Designing a Minibinder Against a Transcriptional Regulator

The binder covers a helical surface of its target, a transcriptional regulator, where phenylalanine, methionine and other nonpolar side chains lie among charged and polar ones. This 90-residue minibinder meets that surface with two helices.

Target sequence: MDHSMLPEDSGKKPVMPRTDEEKQKVLNRLKRIEGQVRGIQKMIEEDRYCVDVLVQISAINAALKKVGFSLMERHTNHCVADAIHKGDGDEAIQELIKVMEQFSKS

Starting binder: SPKSIINYLKYLRNFLQLQKLYEKVEAQIAKRKAEREKRKAEAKKSKGKGKSGAALIDALEQEEENDQRMLKIIRRLMQLAAPAMERQLA

The two are predicted to dock like this:
């Protein structure tokens, strides 16, 4: 994997790493989304009607948000809860508030 | 102790920010819900120009689920923050 294509690494690690099963479920959802993007590439190559393409873009946006909220919910239930127990809860909650504010502006 | 008071105020800030965020998102969702229902009704009247109409309805329904999930996450965070705040005073 080419690390130059990945976003900057925060250096933080999850308190409860995903099981292989959980990881595979997230990866399968992302693979489906990747297929949807490839489908749009084909629609463009075929000069498909613009509105048809925009509908598919809307579907991809909704699918990505579903993955994002699933990740947020897991983070809240495990990492934030654990940080509160350990006395670091303020920072954990602040971090997520900032992400949710940006996420809500879409 | 001074540390407990500082921690209490930090969690109070968090809770108030979460409450404000909840209200803002709830208002945004109310606006989107009305518009989304209109778009779904229009898509059904055209008898779903085949796959595009059905895909639009599915996408709109997923957006509704996403909206509710965001509110659920904010509520969960408030449910975590409130007891943490109160424990600083106990």
């Amino acid at each position: 994997m080419d690390h130059s294509m990945l976003p900057e690494d925060s250096g933080k690690k999850p308190v409860m790493p995903r099981t292989d099963e959980e990881k595979q479920k997230v990866l399968n959802r992302l693979k489906r989304i990747e297929g949807q993007v490839r489908g749009i590439q084909k629609m463009i190559e075929e000069d498909r009607y613009c509105v048809d393409v925009l509908v598919q873009i809307s579907a991809i946006n909704a699918a990505l948000k579903k993955v994002g909220f699933s990740l947020m919910e897991r983070h809240t239930n495990h990492c934030v809860a654990d940080a509160i127990h350990k006395g670091d809860g303020d920072e954990a909650i602040q971090e997520l508030i900032k992400v949710m504010e940006q996420f809500s502006k879409s | 102790s001074p540390k407990s008071i500082i921690n209490y105020l930090k969690y109070l800030r968090n809770f108030l920010q979460l409450q404000k965020l909840y209200e803002k998102v709830e208002a945004q969702i109310a606006k989107r819900k009305a518009e989304r229902e209109k778009r779904k009704a229009e898509a059904k009247k055209s008898k779903g120009k085949g796959k595009s109409g059905a895909a639009l309805i599915d996408a709109l329904e997923q957006e509704e689920e996403n909206d509710q999930r965001m509110l659920k996450i904010i509520r969960r965070l408030m449910q975590l923050a409130a007891p943490a705040m109160e424990r600083q005073l106990a």

All structures and outcomes here are computed predictions, unverified by measurement. Each variant is made from the best design so far, called the template. Mutated positions belong to the binder, and the residues they contact belong to the target.

1. Problem: Binder S52, in helix 2, hydrogen-bonds to target D52. Does S to T at position 52 weaken predicted binding? Solution: No, it is about unchanged, and the starting design remains the template. Threonine keeps the hydrogen bond, presumably because it also carries a hydroxyl.

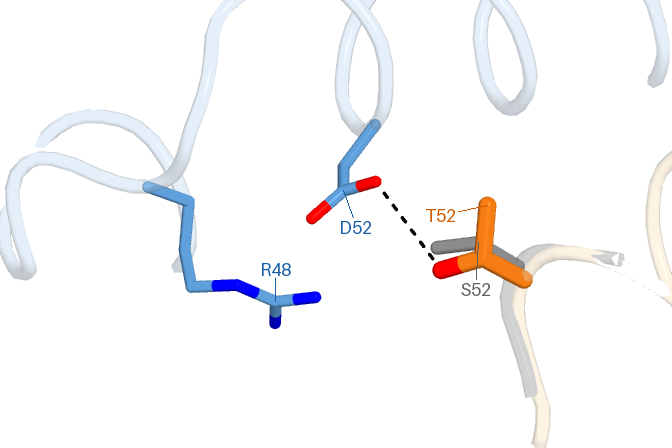
S to T at position 52 near target R48 and D52, with the old side chain gray, the new one orange and target residues blue. Here and below, any dashes link polar atoms that lie close in one sampled model; a bond that most other predictions lack is treated as absent in the text.

2. Problem: In helix 1, binder Q17 hydrogen-bonds to target Q94 and L21 rests on M100. Do Q to E at position 17 and L to M at position 21 hurt or help predicted binding? Solution: Neither, so the template stays. Glutamate keeps the bond and methionine adds I97 and E101, while binder M70 loses S104. The wider reach brings no evident gain.

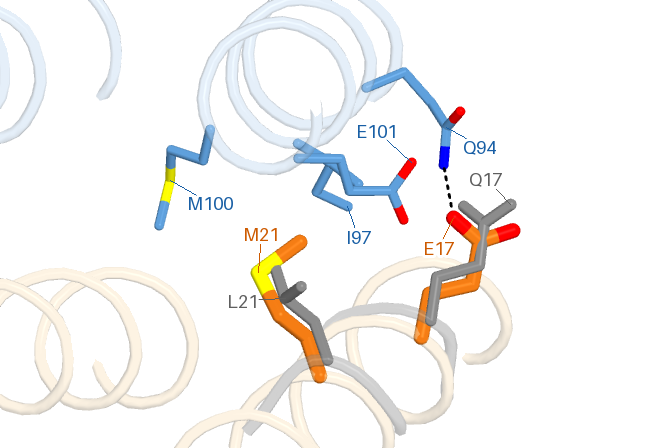
Q to E at position 17 and L to M at position 21, with target Q94, I97, M100 and E101.

3. Problem: In helix 2, binder M70 touches target F69, M100 and S104, and I73 touches F69, M72 and E73. With M to R at position 70 and I to Y at position 73, does the variant retain, exceed or fall short of the template's predicted binding? Solution: It falls far short and is dropped. No reliable bound arrangement emerges. A charge among nonpolar residues or crowding by tyrosine could be responsible.

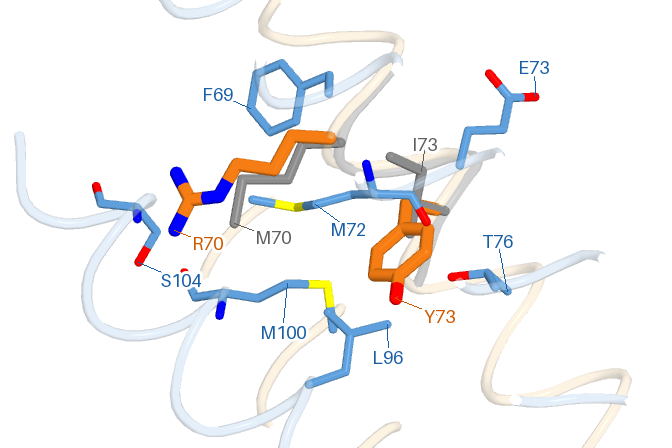
M to R at position 70 and I to Y at position 73, laid onto the template's pose near target F69, M72, E73 and M100.

4. Problem: Binder L56, in helix 2, leans on target V55. Does L to Y at position 56 weaken modelled binding? Solution: No, it holds level, and the template stands. Tyrosine still meets V55. Binder R13 loses D90 and Q94, and S52 loses its hydrogen bond, suggesting that these contacts are dispensable.

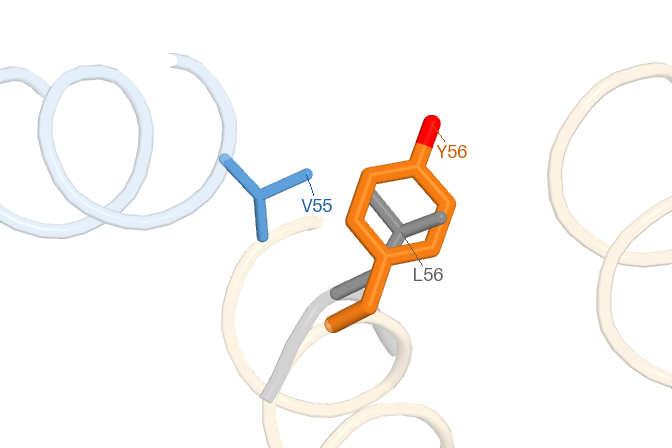
L to Y at position 56, beside target V55.

5. Problem: Binder L18, in helix 1, touches target I97, while N66, in helix 2, hydrogen-bonds to the A62 backbone and touches K65 and F69. Do L to F at position 18 and N to H at position 66 hurt or help predicted binding? Solution: They hurt, and neither is kept. Phenylalanine adds I84 and I93, but histidine lacks the backbone bond, and binder K10 and Y11 lose D90 and G89 respectively. The larger rings may shift the helices, at a cost that a new salt bridge from binder K24 to E101 does not repay.

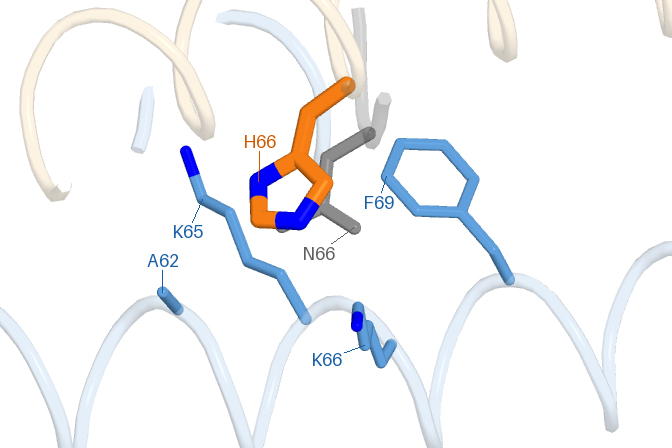
N to H at position 66, with target A62, K65, K66 and F69.

6. Problem: Binder I73 lies against target F69, M72 and E73. Does I to L at position 73 retain, exceed or fall short of the template's computed binding? Solution: It retains it, without replacing the template. Leucine trades F69 for M100, so a similarly sized nonpolar side chain seems to serve equally well.

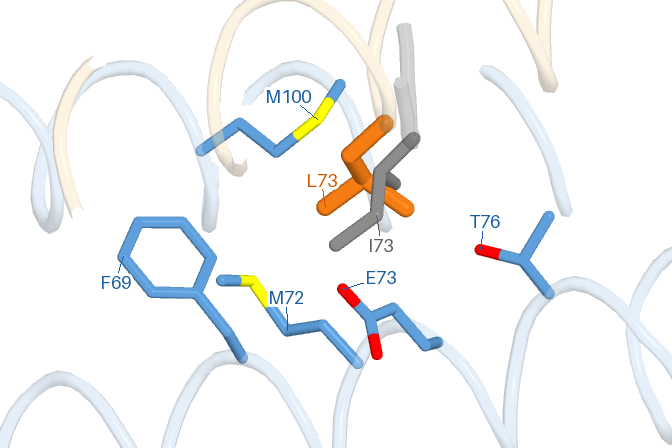
I to L at position 73, with target F69, M72, E73 and M100.

7. Problem: Binder Q62, in helix 2, touches target A62 and K66, a turn from where N66 bonds to the A62 backbone. Do Q to D at position 62 and N to Y at position 66 weaken predicted binding? Solution: Yes, and both are dropped. Tyrosine keeps the backbone bond, but aspartate only grazes A62, and binder R13 and A59 lose contacts. Aspartate may be too short, or a ring at position 66 too bulky.

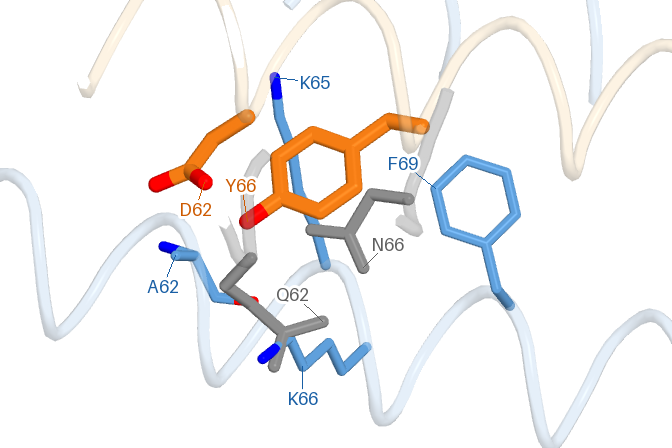
Q to D at position 62 and N to Y at position 66, with target A62, K65, K66 and F69.

8. Problem: Binder S52 bonds to target D52, and Q62 touches A62 and K66. Do S to T at position 52 and Q to E at position 62 hurt or help modelled binding? Solution: Neither, and the template stays. Threonine keeps its bond. Glutamate loses K66 but still reaches A62, probably because it matches glutamine in length.

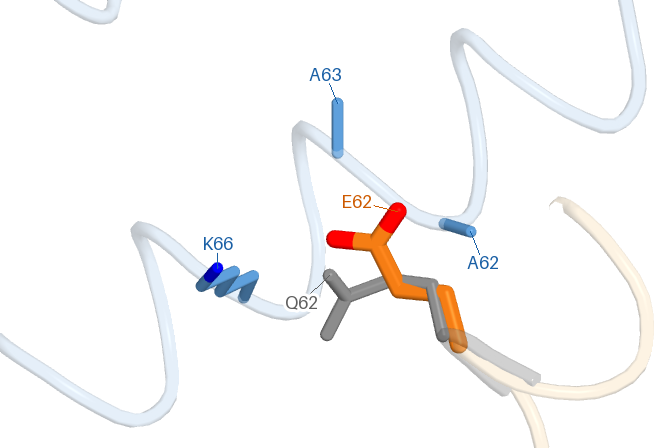
Q to E at position 62, with target A62, A63 and K66.

9. Problem: Binder N14, in helix 1, hydrogen-bonds to target D90 and Q94 and touches I93, while A84, in helix 2, brushes I84. With N to D at position 14 and A to G at position 84, does the variant retain, exceed or fall short of the template's predicted binding? Solution: It retains it, and the template stands. Aspartate keeps Q94 and I93, but its negative charge now faces D90 without hydrogen bonds to it. Glycine remains marginal. The contacts do not explain why the like charges are tolerated.

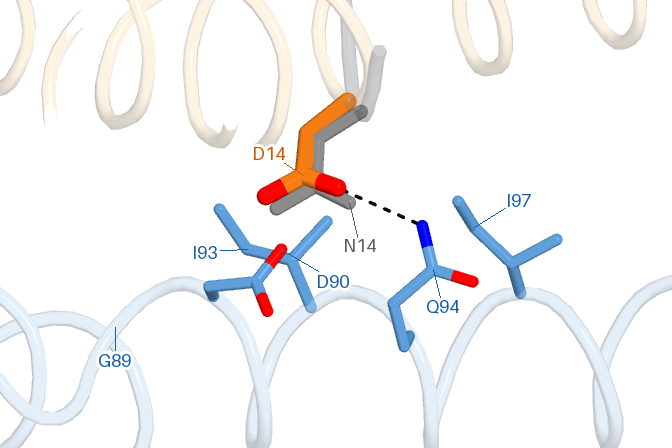
N to D at position 14, with target D90, I93 and Q94.

10. Problem: Binder Q28, in helix 1, scarcely reaches target S104, while L77, in helix 2, nestles among T76, V80, L96 and M100. Do Q to L at position 28 and L to Y at position 77 weaken predicted binding? Solution: Yes, greatly, and both are discarded. Position 28 stays peripheral. Tyrosine hydrogen-bonds to T76 but loses M100. Binder K72 loses its salt bridge, and binder R32 approaches the like-charged K65. The large polar ring may be displacing the binder, though this pair cannot isolate the cause.

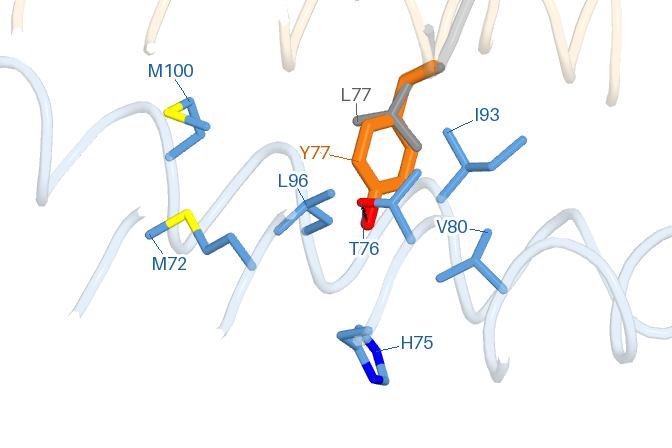
L to Y at position 77, with target T76, V80, L96 and M100.

11. Problem: Binder Q17 bonds to target Q94, and binder A59, in helix 2, touches the target's own A59. Do Q to V at position 17 and A to T at position 59 hurt or help computed binding? Solution: Neither, so the template stays. Valine meets I97 and threonine adds S58, while binder positions 14, 17 and 52 lose hydrogen bonds. Gains and losses may cancel.

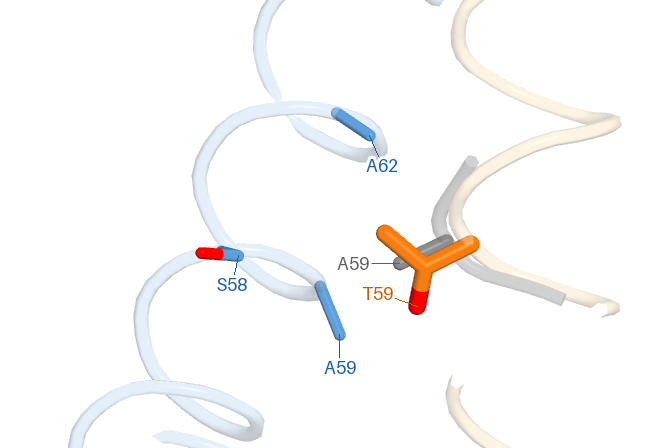
A to T at position 59, with target S58, A59 and A62.

12. Problem: Binder R13, in helix 1, forms a salt bridge with target D90 and touches Q94, while E63, in helix 2, skims S58 and A62. With R to H at position 13 and E to I at position 63, does the variant retain, exceed or fall short of the template's predicted binding? Solution: It retains it, and is not adopted. Both new residues make only faint contact, and binder N14 stops bonding to D90. Polar links to D90 appear to contribute little.

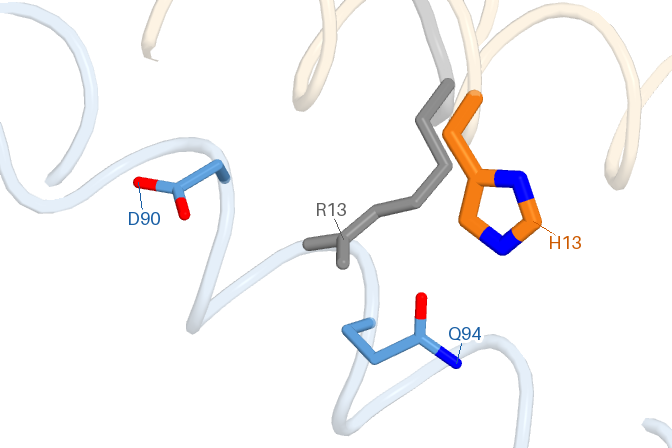
R to H at position 13, with target D90 and Q94.

13. Problem: In helix 2, binder R76 touches target T76 and hydrogen-bonds to N77, while L77 contacts T76, V80, L96 and M100. Do R to E at position 76 and L to Q at position 77 hurt or help predicted binding? Solution: They hurt badly and are dropped. The variant cannot be placed on the target with confidence. Polar glutamine probably suits leucine's greasy surroundings poorly, though the charge reversal may also matter.

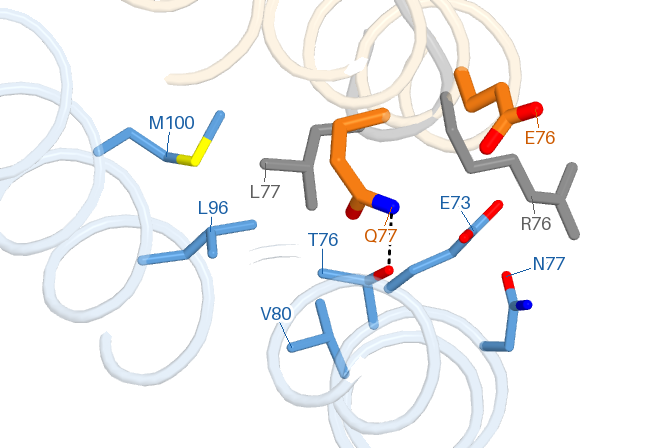
R to E at position 76 and L to Q at position 77, with target T76, N77, V80, L96 and M100.

14. Problem: Binder N14 bonds to target D90 and Q94 and touches I93, and binder A59 meets target A59. Do N to D at position 14 and A to T at position 59 hurt or help modelled binding? Solution: They help, and this variant becomes the template. Aspartate keeps Q94 and I93 despite the nearby charge of D90, and threonine adds S58. That extra packing may contribute, but both mutations appeared in neutral pairs earlier, so neither earns the credit alone.

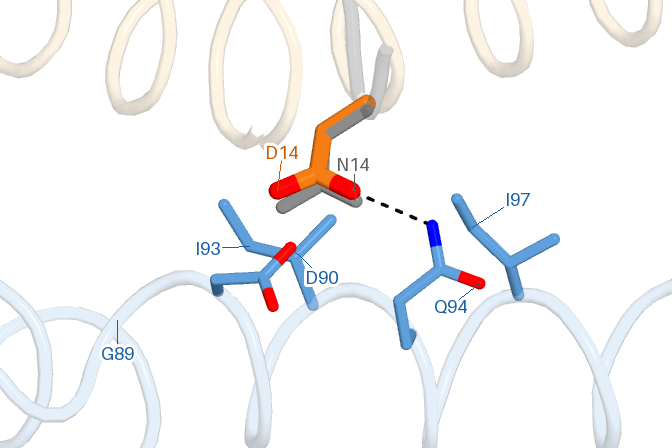
N to D at position 14, with target G89, D90, I93 and Q94.

15. Problem: In this template, binder M70 touches target F69 and S104. Does M to F at position 70 retain, exceed or fall short of the template's predicted binding? Solution: It exceeds it, and the mutation is carried forward. Phenylalanine keeps both contacts and adds M72 and M100, while binder L77 gains I93. A rigid nonpolar ring probably fills this hydrophobic patch more completely.

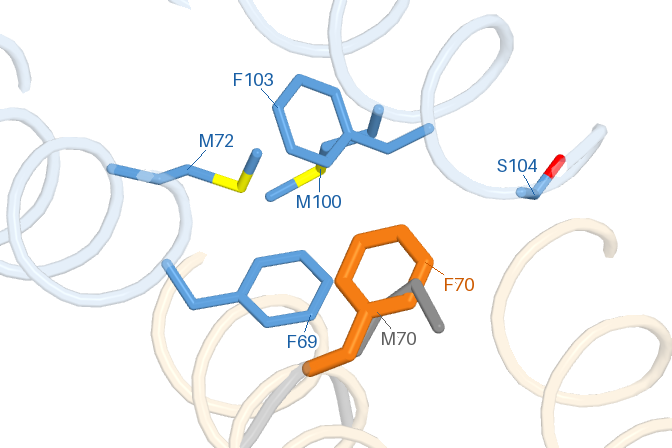
M to F at position 70, with target F69, M72, M100, F103 and S104.

16. Problem: Binder K72, in helix 2, forms a salt bridge with target E73. Does K to R at position 72 weaken computed binding? Solution: No, it is about the same, and the template keeps lysine. Arginine finds no lasting partner, which suggests that the bridge adds little.

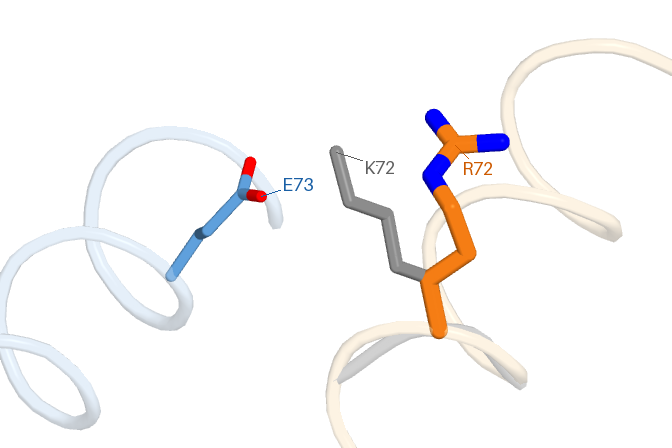
K to R at position 72, with target E73.

17. Problem: Binder L77 now contacts target T76, V80, I93, L96 and M100. Does L to Y at position 77, on its own, hurt or help predicted binding? Solution: It hurts, so leucine stays. Tyrosine keeps those neighbors and hydrogen-bonds to T76, but binder F70, I74 and L80 lose M72, M100 and A81 respectively. The bigger ring seems to fit at the expense of packing along the helix.

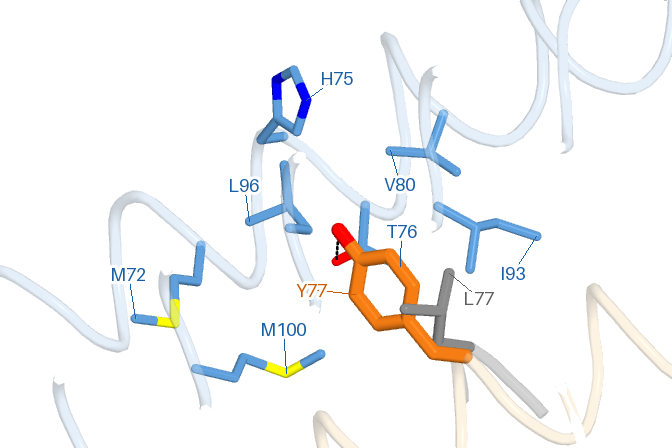
L to Y at position 77, with target T76, V80, I93, L96 and M100.

18. Problem: Binder S52 and Q79, both in helix 2, have no stable target contact in this template. With S to T at position 52 and Q to E at position 79, does the variant retain, exceed or fall short of the template's modelled binding? Solution: It retains it, and the template stands. Threonine touches target V55 and glutamate remains unpartnered. Both positions are probably too peripheral to matter much.

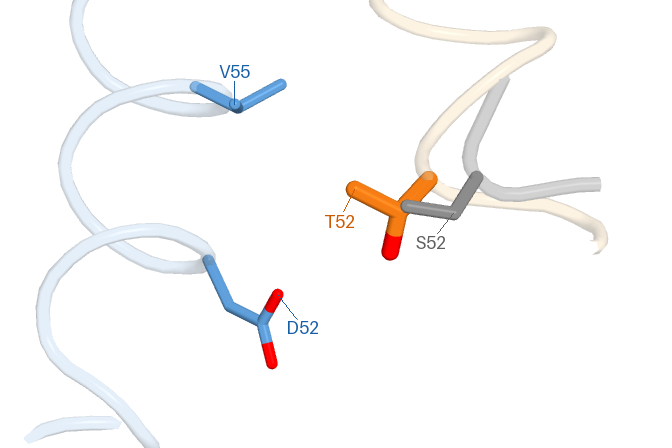
S to T at position 52, with target D52 and V55.

19. Problem: Binder Q62 rests against target A62 and K66. Does Q to E at position 62 weaken predicted binding? Solution: No, it is essentially unchanged, and glutamine stays. Glutamate keeps A62 and forms a salt bridge with K66, whose benefit may be offset by the cost of drawing charges away from water.

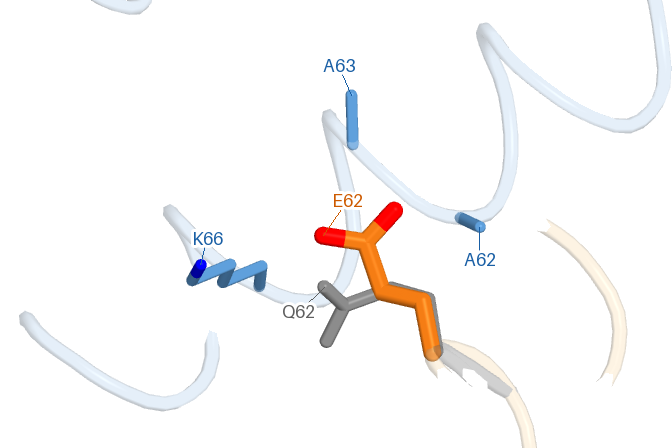
Q to E at position 62, beside target A62, A63 and K66.

The best design carries N to D at position 14, A to T at position 59 and M to F at position 70. It is predicted to bind better than the starting design, and its interface is modelled with confidence.

Final binder: SPKSIINYLKYLRDFLQLQKLYEKVEAQIAKRKAEREKRKAEAKKSKGKGKSGAALIDTLEQEEENDQRFLKIIRRLMQLAAPAMERQLA

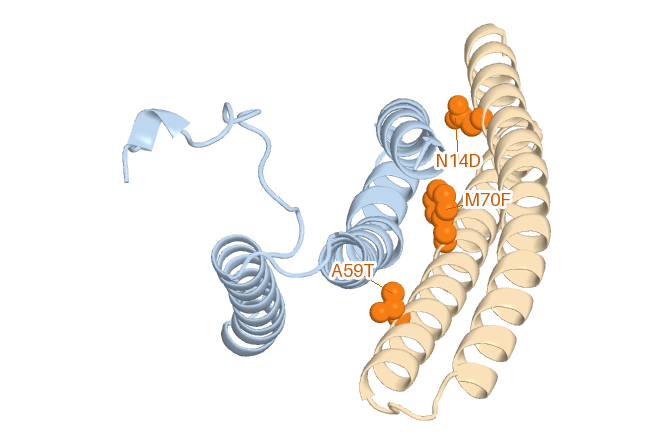
The final complex, with the target pale blue, the binder pale orange and the side chains that differ from the start as orange spheres.

The predictions favor a binder whose second helix lays nonpolar side chains across target F69, M72, V80, L96 and M100. That means phenylalanine at position 70, isoleucine or leucine at 73, and leucine at 77. They also favor aspartate at 14 together with threonine at 59, and support keeping asparagine at 66 and glutamine or glutamate at 62. Salt bridges from binder positions 13, 62 and 72 appear to make little difference, as do the mutations tried at 52 and 56.

The predictions disfavor tyrosine at 77, even with its added hydrogen bond. On the less direct evidence of paired mutations, they also argue against arginine at 70 with tyrosine at 73, glutamate at 76 with glutamine at 77, and rings at 66. Above all, this target appears to want hydrophobic side chains sized to fit without disturbing their neighbors.